# Editing a minibinder against a SET domain methyltransferase

The starting design is a 91-residue minibinder with three helices. Its target is a SET domain-containing protein-lysine N-methyltransferase from Gammaproteobacteria. All structures and binding outcomes here are computed by a model, and none is measured.

Target sequence: MHFKVCDCAEIRDTGTAKGRGVFATRQIEQGEIIEISPVVLVQWSELPESLELVVFNWGELTKGPSESAISLGWGSMYNHDNPANVRYAANAASCSMAFSAARLIDAGEELTVNYNESHGDIHSSEDNWFQARGITPI

Starting binder sequence: SSLSSKELAEQLSKSFGIAEDIDIEFLERYKEQAEEAVEVLEEQLEDVEEDDDIDEDDKKLIALLEWRIEMSEALVEILQAFIDAKEEEGH

Co-folded model of the target and the binder:
């Protein structure tokens, strides 16, 4: 069981009302692991409203108990997109999440995830993440 | 209620305990990343708070930034403690 700190991206200004995001500092190959980071699990009833924007649905990802997951590393810093260019998967045994490139990503591209209930995949048929959380997307 | 530093430390200790082969270099890279996050997020928070016209979306962004900063600061402290413990174990 191993964690991997991201070595291929940094925080930059998006130039939009989304504020800052995570951007590739080099070319990232399709399927390359970007990070494998520990998570903090929080019961939904104990989660402050402000944090709903950056949590993952652990129960959906693990097909297990309903909890929210806060991914360390860059996990909470990724902005939402549909389709996104980064896949993620949960490992219940190690309480971690792995983030990987869904395609070739050029240096300077923003890394994005899909926070919808897509099971960590880049595309979802619904794009209701912002609407369900009361945020106006850009 | 909010997530406490004790709860964060307990969850991270379980995760790192599972991965016994994590070395000091790996822990230092995570700490550097968390320190960078604090710096960048504090700058963004200042920018948002200087705006005279703070609406409902701005309030949500401020709360998000404050939580991200608190989490990252706690992570720095916890990771430093793990690094110190591994250095004391010697070698």

On the binder's first helix, L8, Q11, L12 and F16 cover a largely nonpolar patch formed by target F3, P38, V40 and L72. Binder A19 and I22, in the following loop, also rest on target F3. The second helix runs from target V5, past G73 and W74, to R20. The third lies against target L51, V54, I70, L72 and M77.

Every edit is in the binder, and each design is built from and compared with the best design so far.

## Design 1: R29F/Y30E

What happens with phenylalanine and glutamate side by side in the second helix?

Result: The predicted effect is strongly negative, and the edits are dropped. Binder R29 originally rests on target V5, while Y30 contacts target F3, V5, S37 and P38 and hydrogen bonds to S37 and the I36 backbone. The variant has no reliable pose. Replacing a ring with a charge on this mostly nonpolar surface is plausibly costly, though the edits are not tested separately.

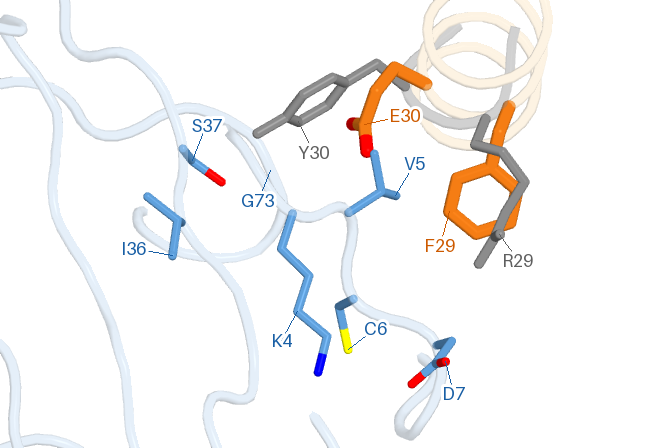
R29F/Y30E laid onto the earlier pose near target V5, I36 and S37, with old side chains gray, new ones orange and target residues blue. In every panel, a dashed line is a polar contact in that particular model; the discussion ignores those that don't recur across predictions.

## Design 2: K60N

How does a shorter, neutral side chain fare here in the third helix?

Result: Computed binding goes down, so K60 stays. The lysine only grazes target E49, and the model cannot place the variant with confidence. So slight a contact does not explain the loss.

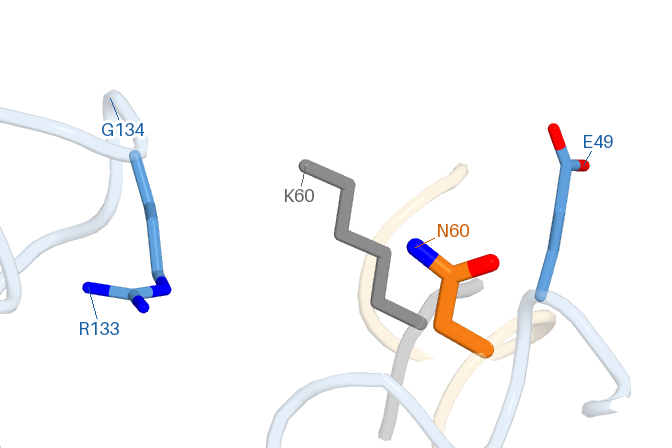
K60N with target E49, R133 and G134.

## Design 3: D21W

What does tryptophan do in the loop after the first helix?

Result: It is predicted to impair binding severely and is discarded. Binder D21 only brushes target M1 and H2, and no dependable pose emerges with tryptophan. The aspartate may help shape the loop, but the contacts offer no clear cause.

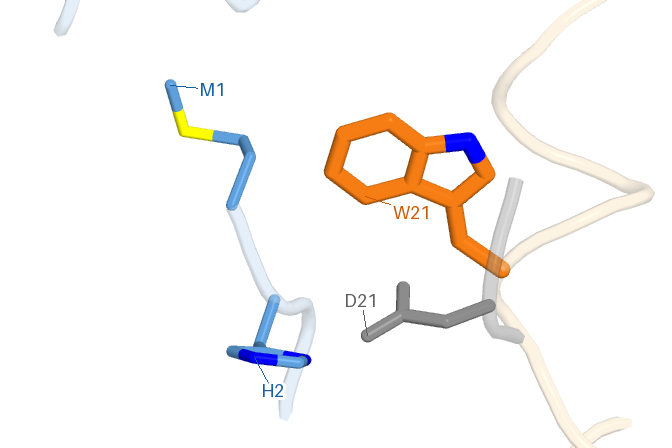
D21W laid onto the earlier pose beside target M1 and H2.

## Design 4: Q33N/Q44F

What if one glutamine of the second helix shortens and another becomes aromatic?

Result: The pair is expected to hurt, and neither edit is kept. Binder Q33 lies against target G73 and W74, and Q44 against target R20. Asparagine has less reach and phenylalanine cannot make side-chain hydrogen bonds, but the variant's pose is too uncertain to show whether either change matters.

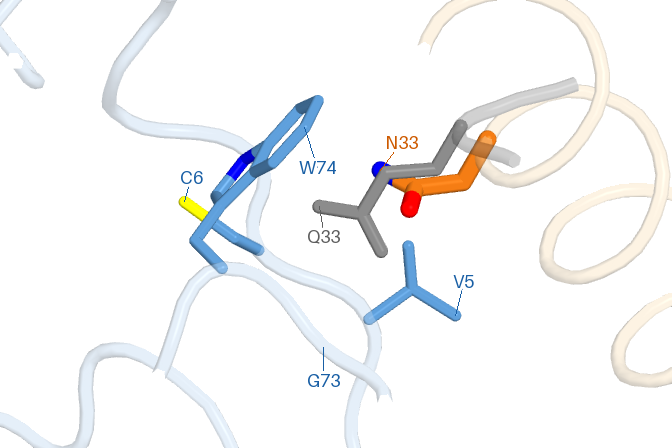
Q33N with target V5, C6, G73 and W74.

## Design 5: L12E/A19Y

How do a charge in the first helix and a ring in the next loop affect binding?

Result: Computed binding falls sharply, and the starting design stands. Binder L12 sits on target P38 and L72, and A19 on target F3. The variant finds no convincing pose. Glutamate is a poor chemical match for that nonpolar patch, and tyrosine may be too large for the alanine's place.

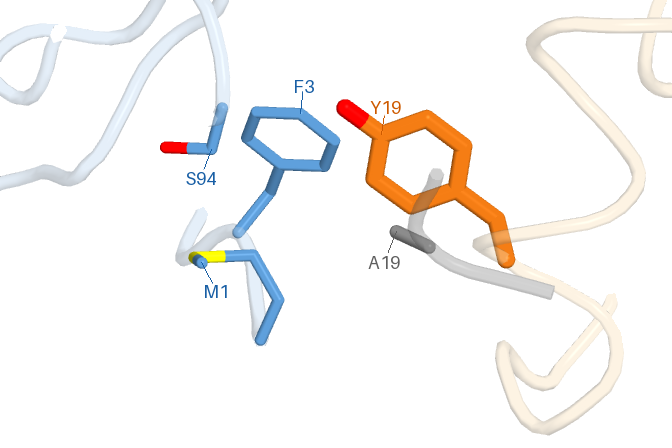
A19Y laid onto the earlier pose near target M1, F3 and S94.

## Design 6: Q11E/F16Y

What follows when two residues of the first helix become more polar?

Result: The predicted effect is negative, so both edits are set aside. Binder Q11 contacts target V40, and F16 contacts target F3 and P38. The new carboxylate and hydroxyl may be awkward beside these nonpolar residues, although there is no trustworthy pose to confirm it.

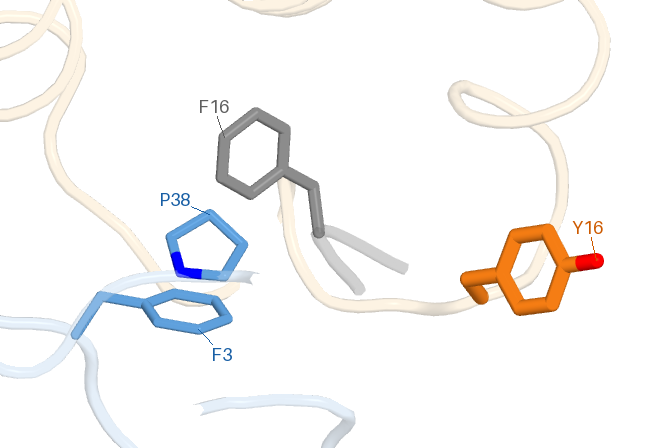
F16Y laid onto the earlier pose with target F3 and P38.

## Design 7: D21S/Q44K

How does the binder respond to losing a negative charge and gaining a positive one?

Result: These edits are expected to hurt badly and are not kept. Binder D21 has only a glancing contact with target M1 and H2, while Q44 rests on target R20. Lysine could repel that arginine, but the variant's placement is uncertain and the loop edit may also contribute.

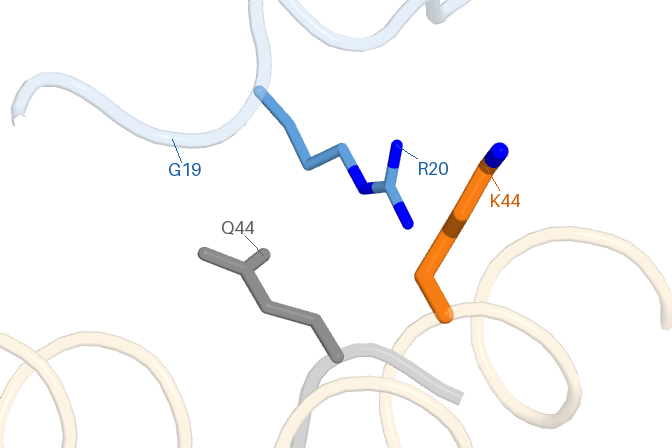
Q44K with target G19 and R20.

## Design 8: L8M/Q44D

What about methionine in the first helix and aspartate in the second?

Result: The pair is predicted to improve binding, and this becomes the best design so far. Binder M8 contacts target V40, as leucine does. D44 retains the contact with target R20, adds G19 and hydrogen bonds to the R20 backbone. Elsewhere, binder L12 gains target V40, and Y30 gains target L72 and G73.

An acid plausibly suits the arginine's neighborhood, despite the like charge of target D13 nearby. The credit cannot be divided between the two edits.

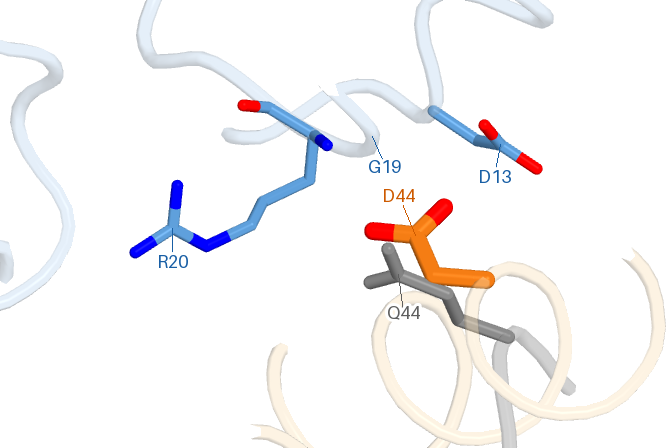
Q44D with target D13, G19 and R20.

## Design 9: Q11M/A19V

What comes of making two positions more hydrophobic?

Result: Computed binding goes down, and the edits are dropped. In the best design so far, binder Q11 contacts target V40 and L41 and hydrogen bonds to the L41 backbone. Methionine keeps only V40. Binder V19, although larger than alanine, hardly reaches target F3. Binder L3 also loses target V42, and M8 loses target V40, so the added hydrophobicity seems to bring a looser fit.

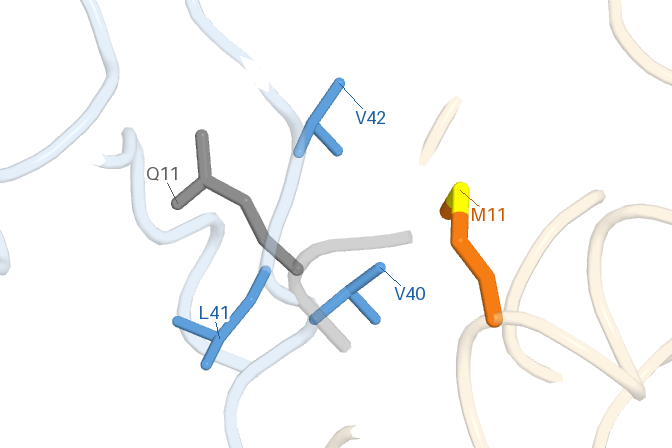
Q11M with target V40, L41 and V42, the old binder laid onto the new pose.

## Design 10: Q33E/A63K

What happens when the second and third helices each gain a charge?

Result: The predicted effect is negative and large, and neither edit carries forward. Binder Q33 rests on target G73 and W74, whereas A63 only skims target S50. The variant cannot be placed reliably. A charge against W74 may be unfavorable, but this pair alone cannot establish that.

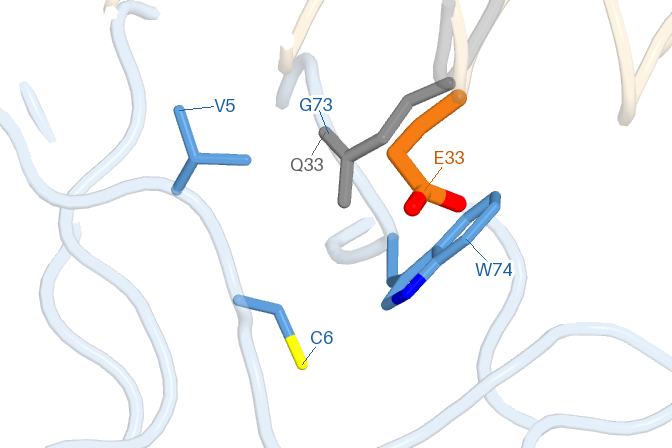
Q33E laid onto the earlier pose near target V5, G73 and W74.

## Design 11: Q11N/R29K

How do two conservative substitutions fare?

Result: Together they are predicted to impair binding and are rejected. Binder N11 keeps the contact with target V40 and the hydrogen bond to the L41 backbone, but no longer packs against L41. Binder K29 rests on target V5 just as arginine does. The shorter reach at position 11 may matter, though an effect of the lysine cannot be excluded.

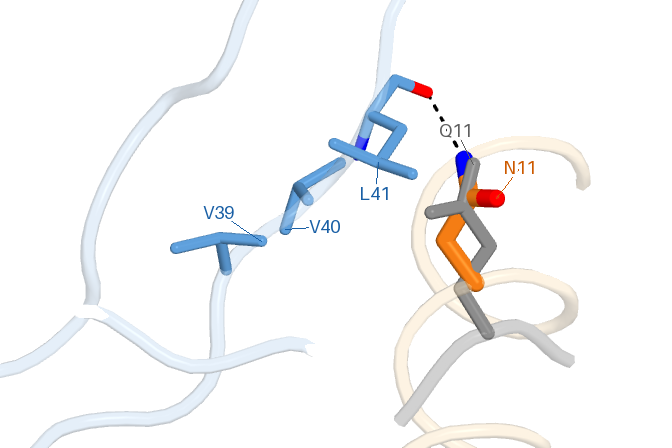
Q11N with target V39, V40 and L41.

## Design 12: F16Y/F26T

What if one phenylalanine gains a hydroxyl and another becomes threonine?

Result: This is expected to hurt, so both phenylalanines stay. Binder Y16 keeps target P38, trades F3 for C95, and hydrogen bonds to the backbones of V39 and C95. Binder T26 scarcely touches target V5, which F26 packs against. Binder Q11 loses its packing and hydrogen bond with target L41, and L3 loses target V42. The new hydrogen bonds apparently do not repay these losses.

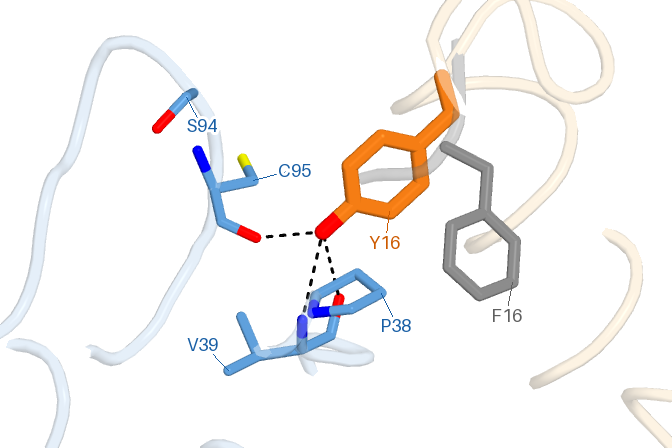
F16Y with target P38, V39 and C95, the old binder laid onto the new pose.

## Design 13: Y30W/K60S

How does a larger ring in the second helix combine with serine in the third?

Result: Computed binding goes up, making this the best design so far. Binder W30 keeps target V5, P38 and L72 and adds F3, while giving up S37, G73 and the hydrogen bond to the I36 backbone. Position 60 stays marginal, with lysine brushing target G134 to T136 and serine brushing target S50. Binder W67 also gains target L47.

The broad indole ring plausibly suits this nonpolar patch, although neither edit is tested alone.

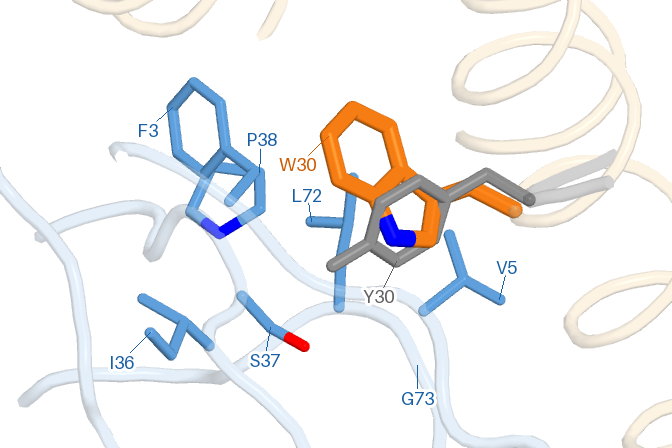
Y30W with target F3, V5, I36, P38 and L72.

## Design 14: S1A

Does the binder's first residue matter?

Result: Computed binding is essentially unchanged, and S1 stays. Serine and alanine both only graze target E46, consistent with a minor role for this chain end. Binder F26 loses its contact with target F3 at no evident cost.

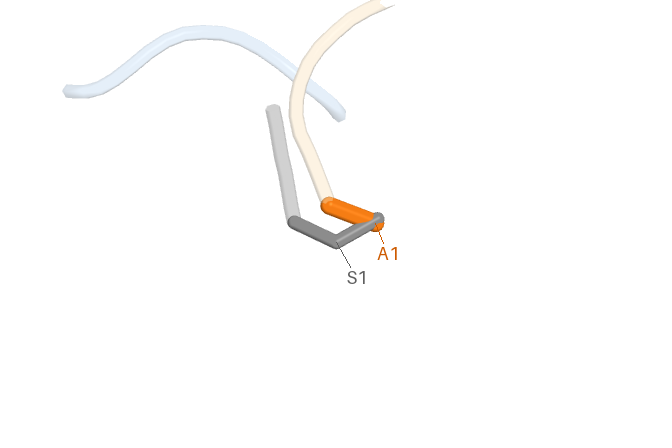
S1A, with no target residue close enough to be drawn.

## Design 15: A19W

What does tryptophan do in place of the loop's alanine?

Result: It is predicted to impair binding greatly and is discarded. Binder A19 sits against target F3, and the variant has no reliable pose. Tyrosine and valine here also belong to designs that fare worse, which suggests little room for a larger side chain. Only tryptophan is tested alone.

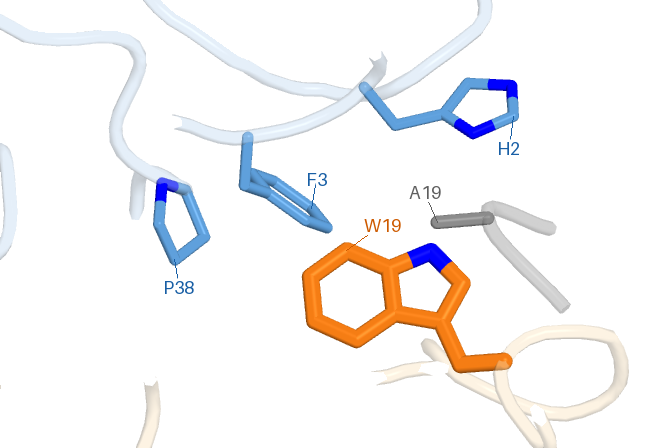
A19W laid onto the earlier pose near target H2, F3 and P38.

## Design 16: S72V

How does valine fare in place of a serine in the third helix?

Result: The predicted effect is strongly negative, so S72 remains. This binder residue has no consistent target contact, and the variant's pose is unresolved, so contacts do not explain the result. A branched side chain might disturb the binder's own helix packing.

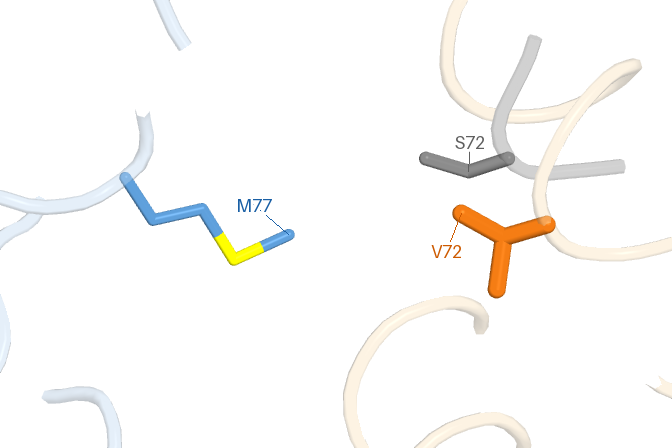
S72V with target M77.

## Design 17: W67A

What happens when the third helix's tryptophan is cut back to alanine?

Result: The predicted effect is strongly positive, and this is now the best design so far. Binder W67 contacts target L47, P48 and I70, whereas alanine contacts target V54. Binder L3 gains target P48, L41 gains target R20, and D57 gains target A17. Binder Q11 loses its hydrogen bond to the backbone of target L41, and E36 loses target W74.

These widespread changes suggest that removing the bulky ring lets the binder settle differently. A side chain that touches the target can still be in the way.

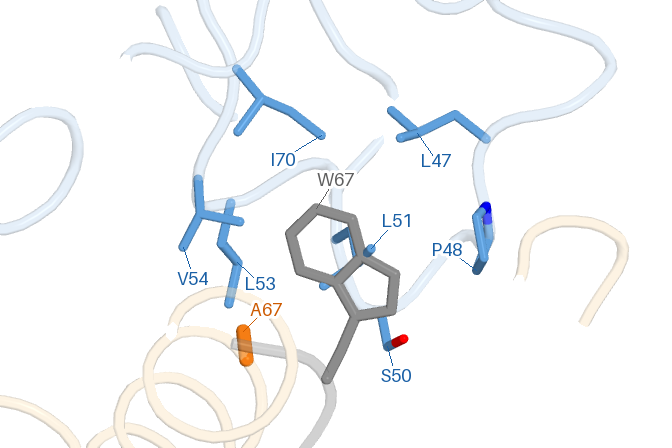
W67A with target L47, P48, V54 and I70.

## Design 18: A63K

What does this lysine do by itself?

Result: The predicted effect is neutral, and the edit is not kept. Both alanine and lysine only skim target L53. This points toward Q33E as the problem in design 10, with the caution that the binder has changed since then.

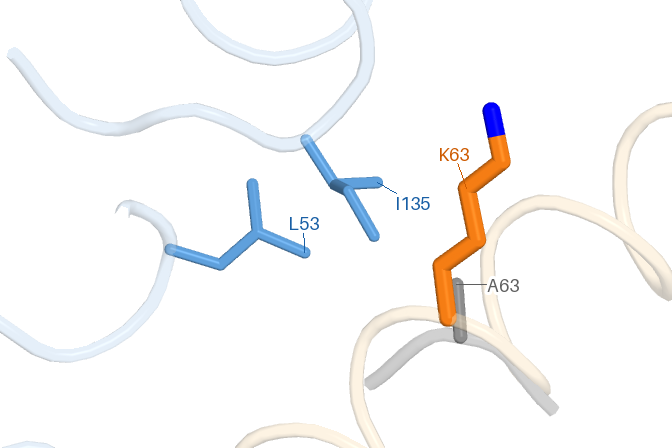
A63K with target L53 and I135.

## Design 19: Q33N/R68K

What follows from a shorter amide and an exchange of basic residues?

Result: Computed binding goes down, and both edits are dropped. Binder N33 keeps target W74 but loses G73. Binder R68 packs against target M77 and hydrogen bonds to N79 and the backbones of R20, S76 and M77. Lysine retains only the S76 bond and packs against target V54 instead.

Binder L41 loses target R20, and D57 loses target A17. There are gains too: binder E43 forms a salt bridge with target R20, A37 meets target M77, and R29 bonds to the backbone of target C6. Lysine's inability to reproduce arginine's network is a likely cost, though Q33N may share the blame.

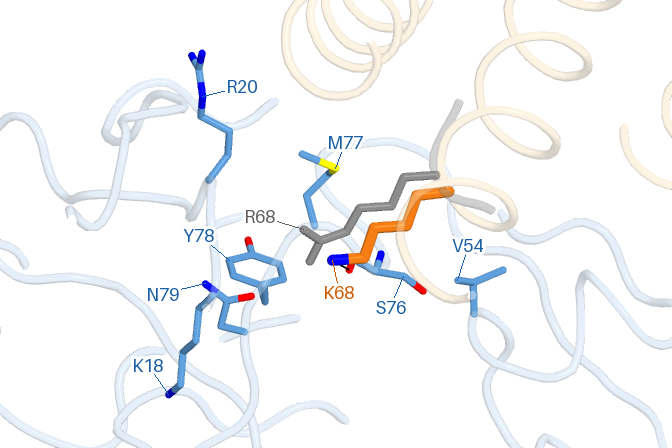
R68K with target R20, V54, S76, M77 and N79.

## The final design

The best design overall is design 17, which carries L8M/Y30W/Q44D/K60S/W67A. It is predicted to bind far better than the start, and its interface is modelled with confidence.

Final binder sequence: SSLSSKEMAEQLSKSFGIAEDIDIEFLERWKEQAEEAVEVLEEDLEDVEEDDDIDEDDKSLIALLEARIEMSEALVEILQAFIDAKEEEGH

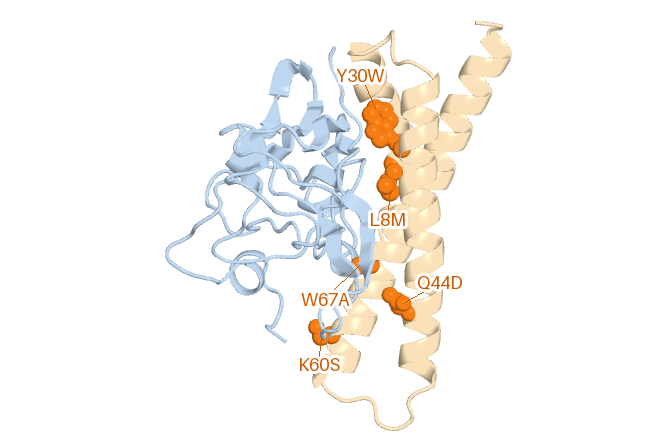
The final complex, with the target pale blue, the binder pale orange and the side chains that differ from the start as orange spheres.

## What this target wants from a binder

The predictions favor nonpolar cover for target F3, V5, P38, V40 and L72, supplied by binder L12, F16, I22, F26 and a large aromatic residue at 30. Binder M71 and L75 extend that cover over target V54, I70 and L72. Small side chains are favored at binder 19, against target F3, and at 67, against target V54.

Among polar residues, the predictions favor arginine at binder 68, bonding to target N79 and the nearby backbone. They also favor aspartate at 44, which forms a salt bridge with target R20 in the final model, and glutamine at 11 and 33, beside target V40 and W74. Support for these choices, and for W30, comes from paired edits and is less certain.

The predictions argue against bulk at binder 19 and 67 and, more tentatively, against acids at 12, 30 and 33 or lysine at 44. Positions with little target contact also need care: S1A and A63K leave computed binding about the same, but D21W, K60N and S72V each lower it.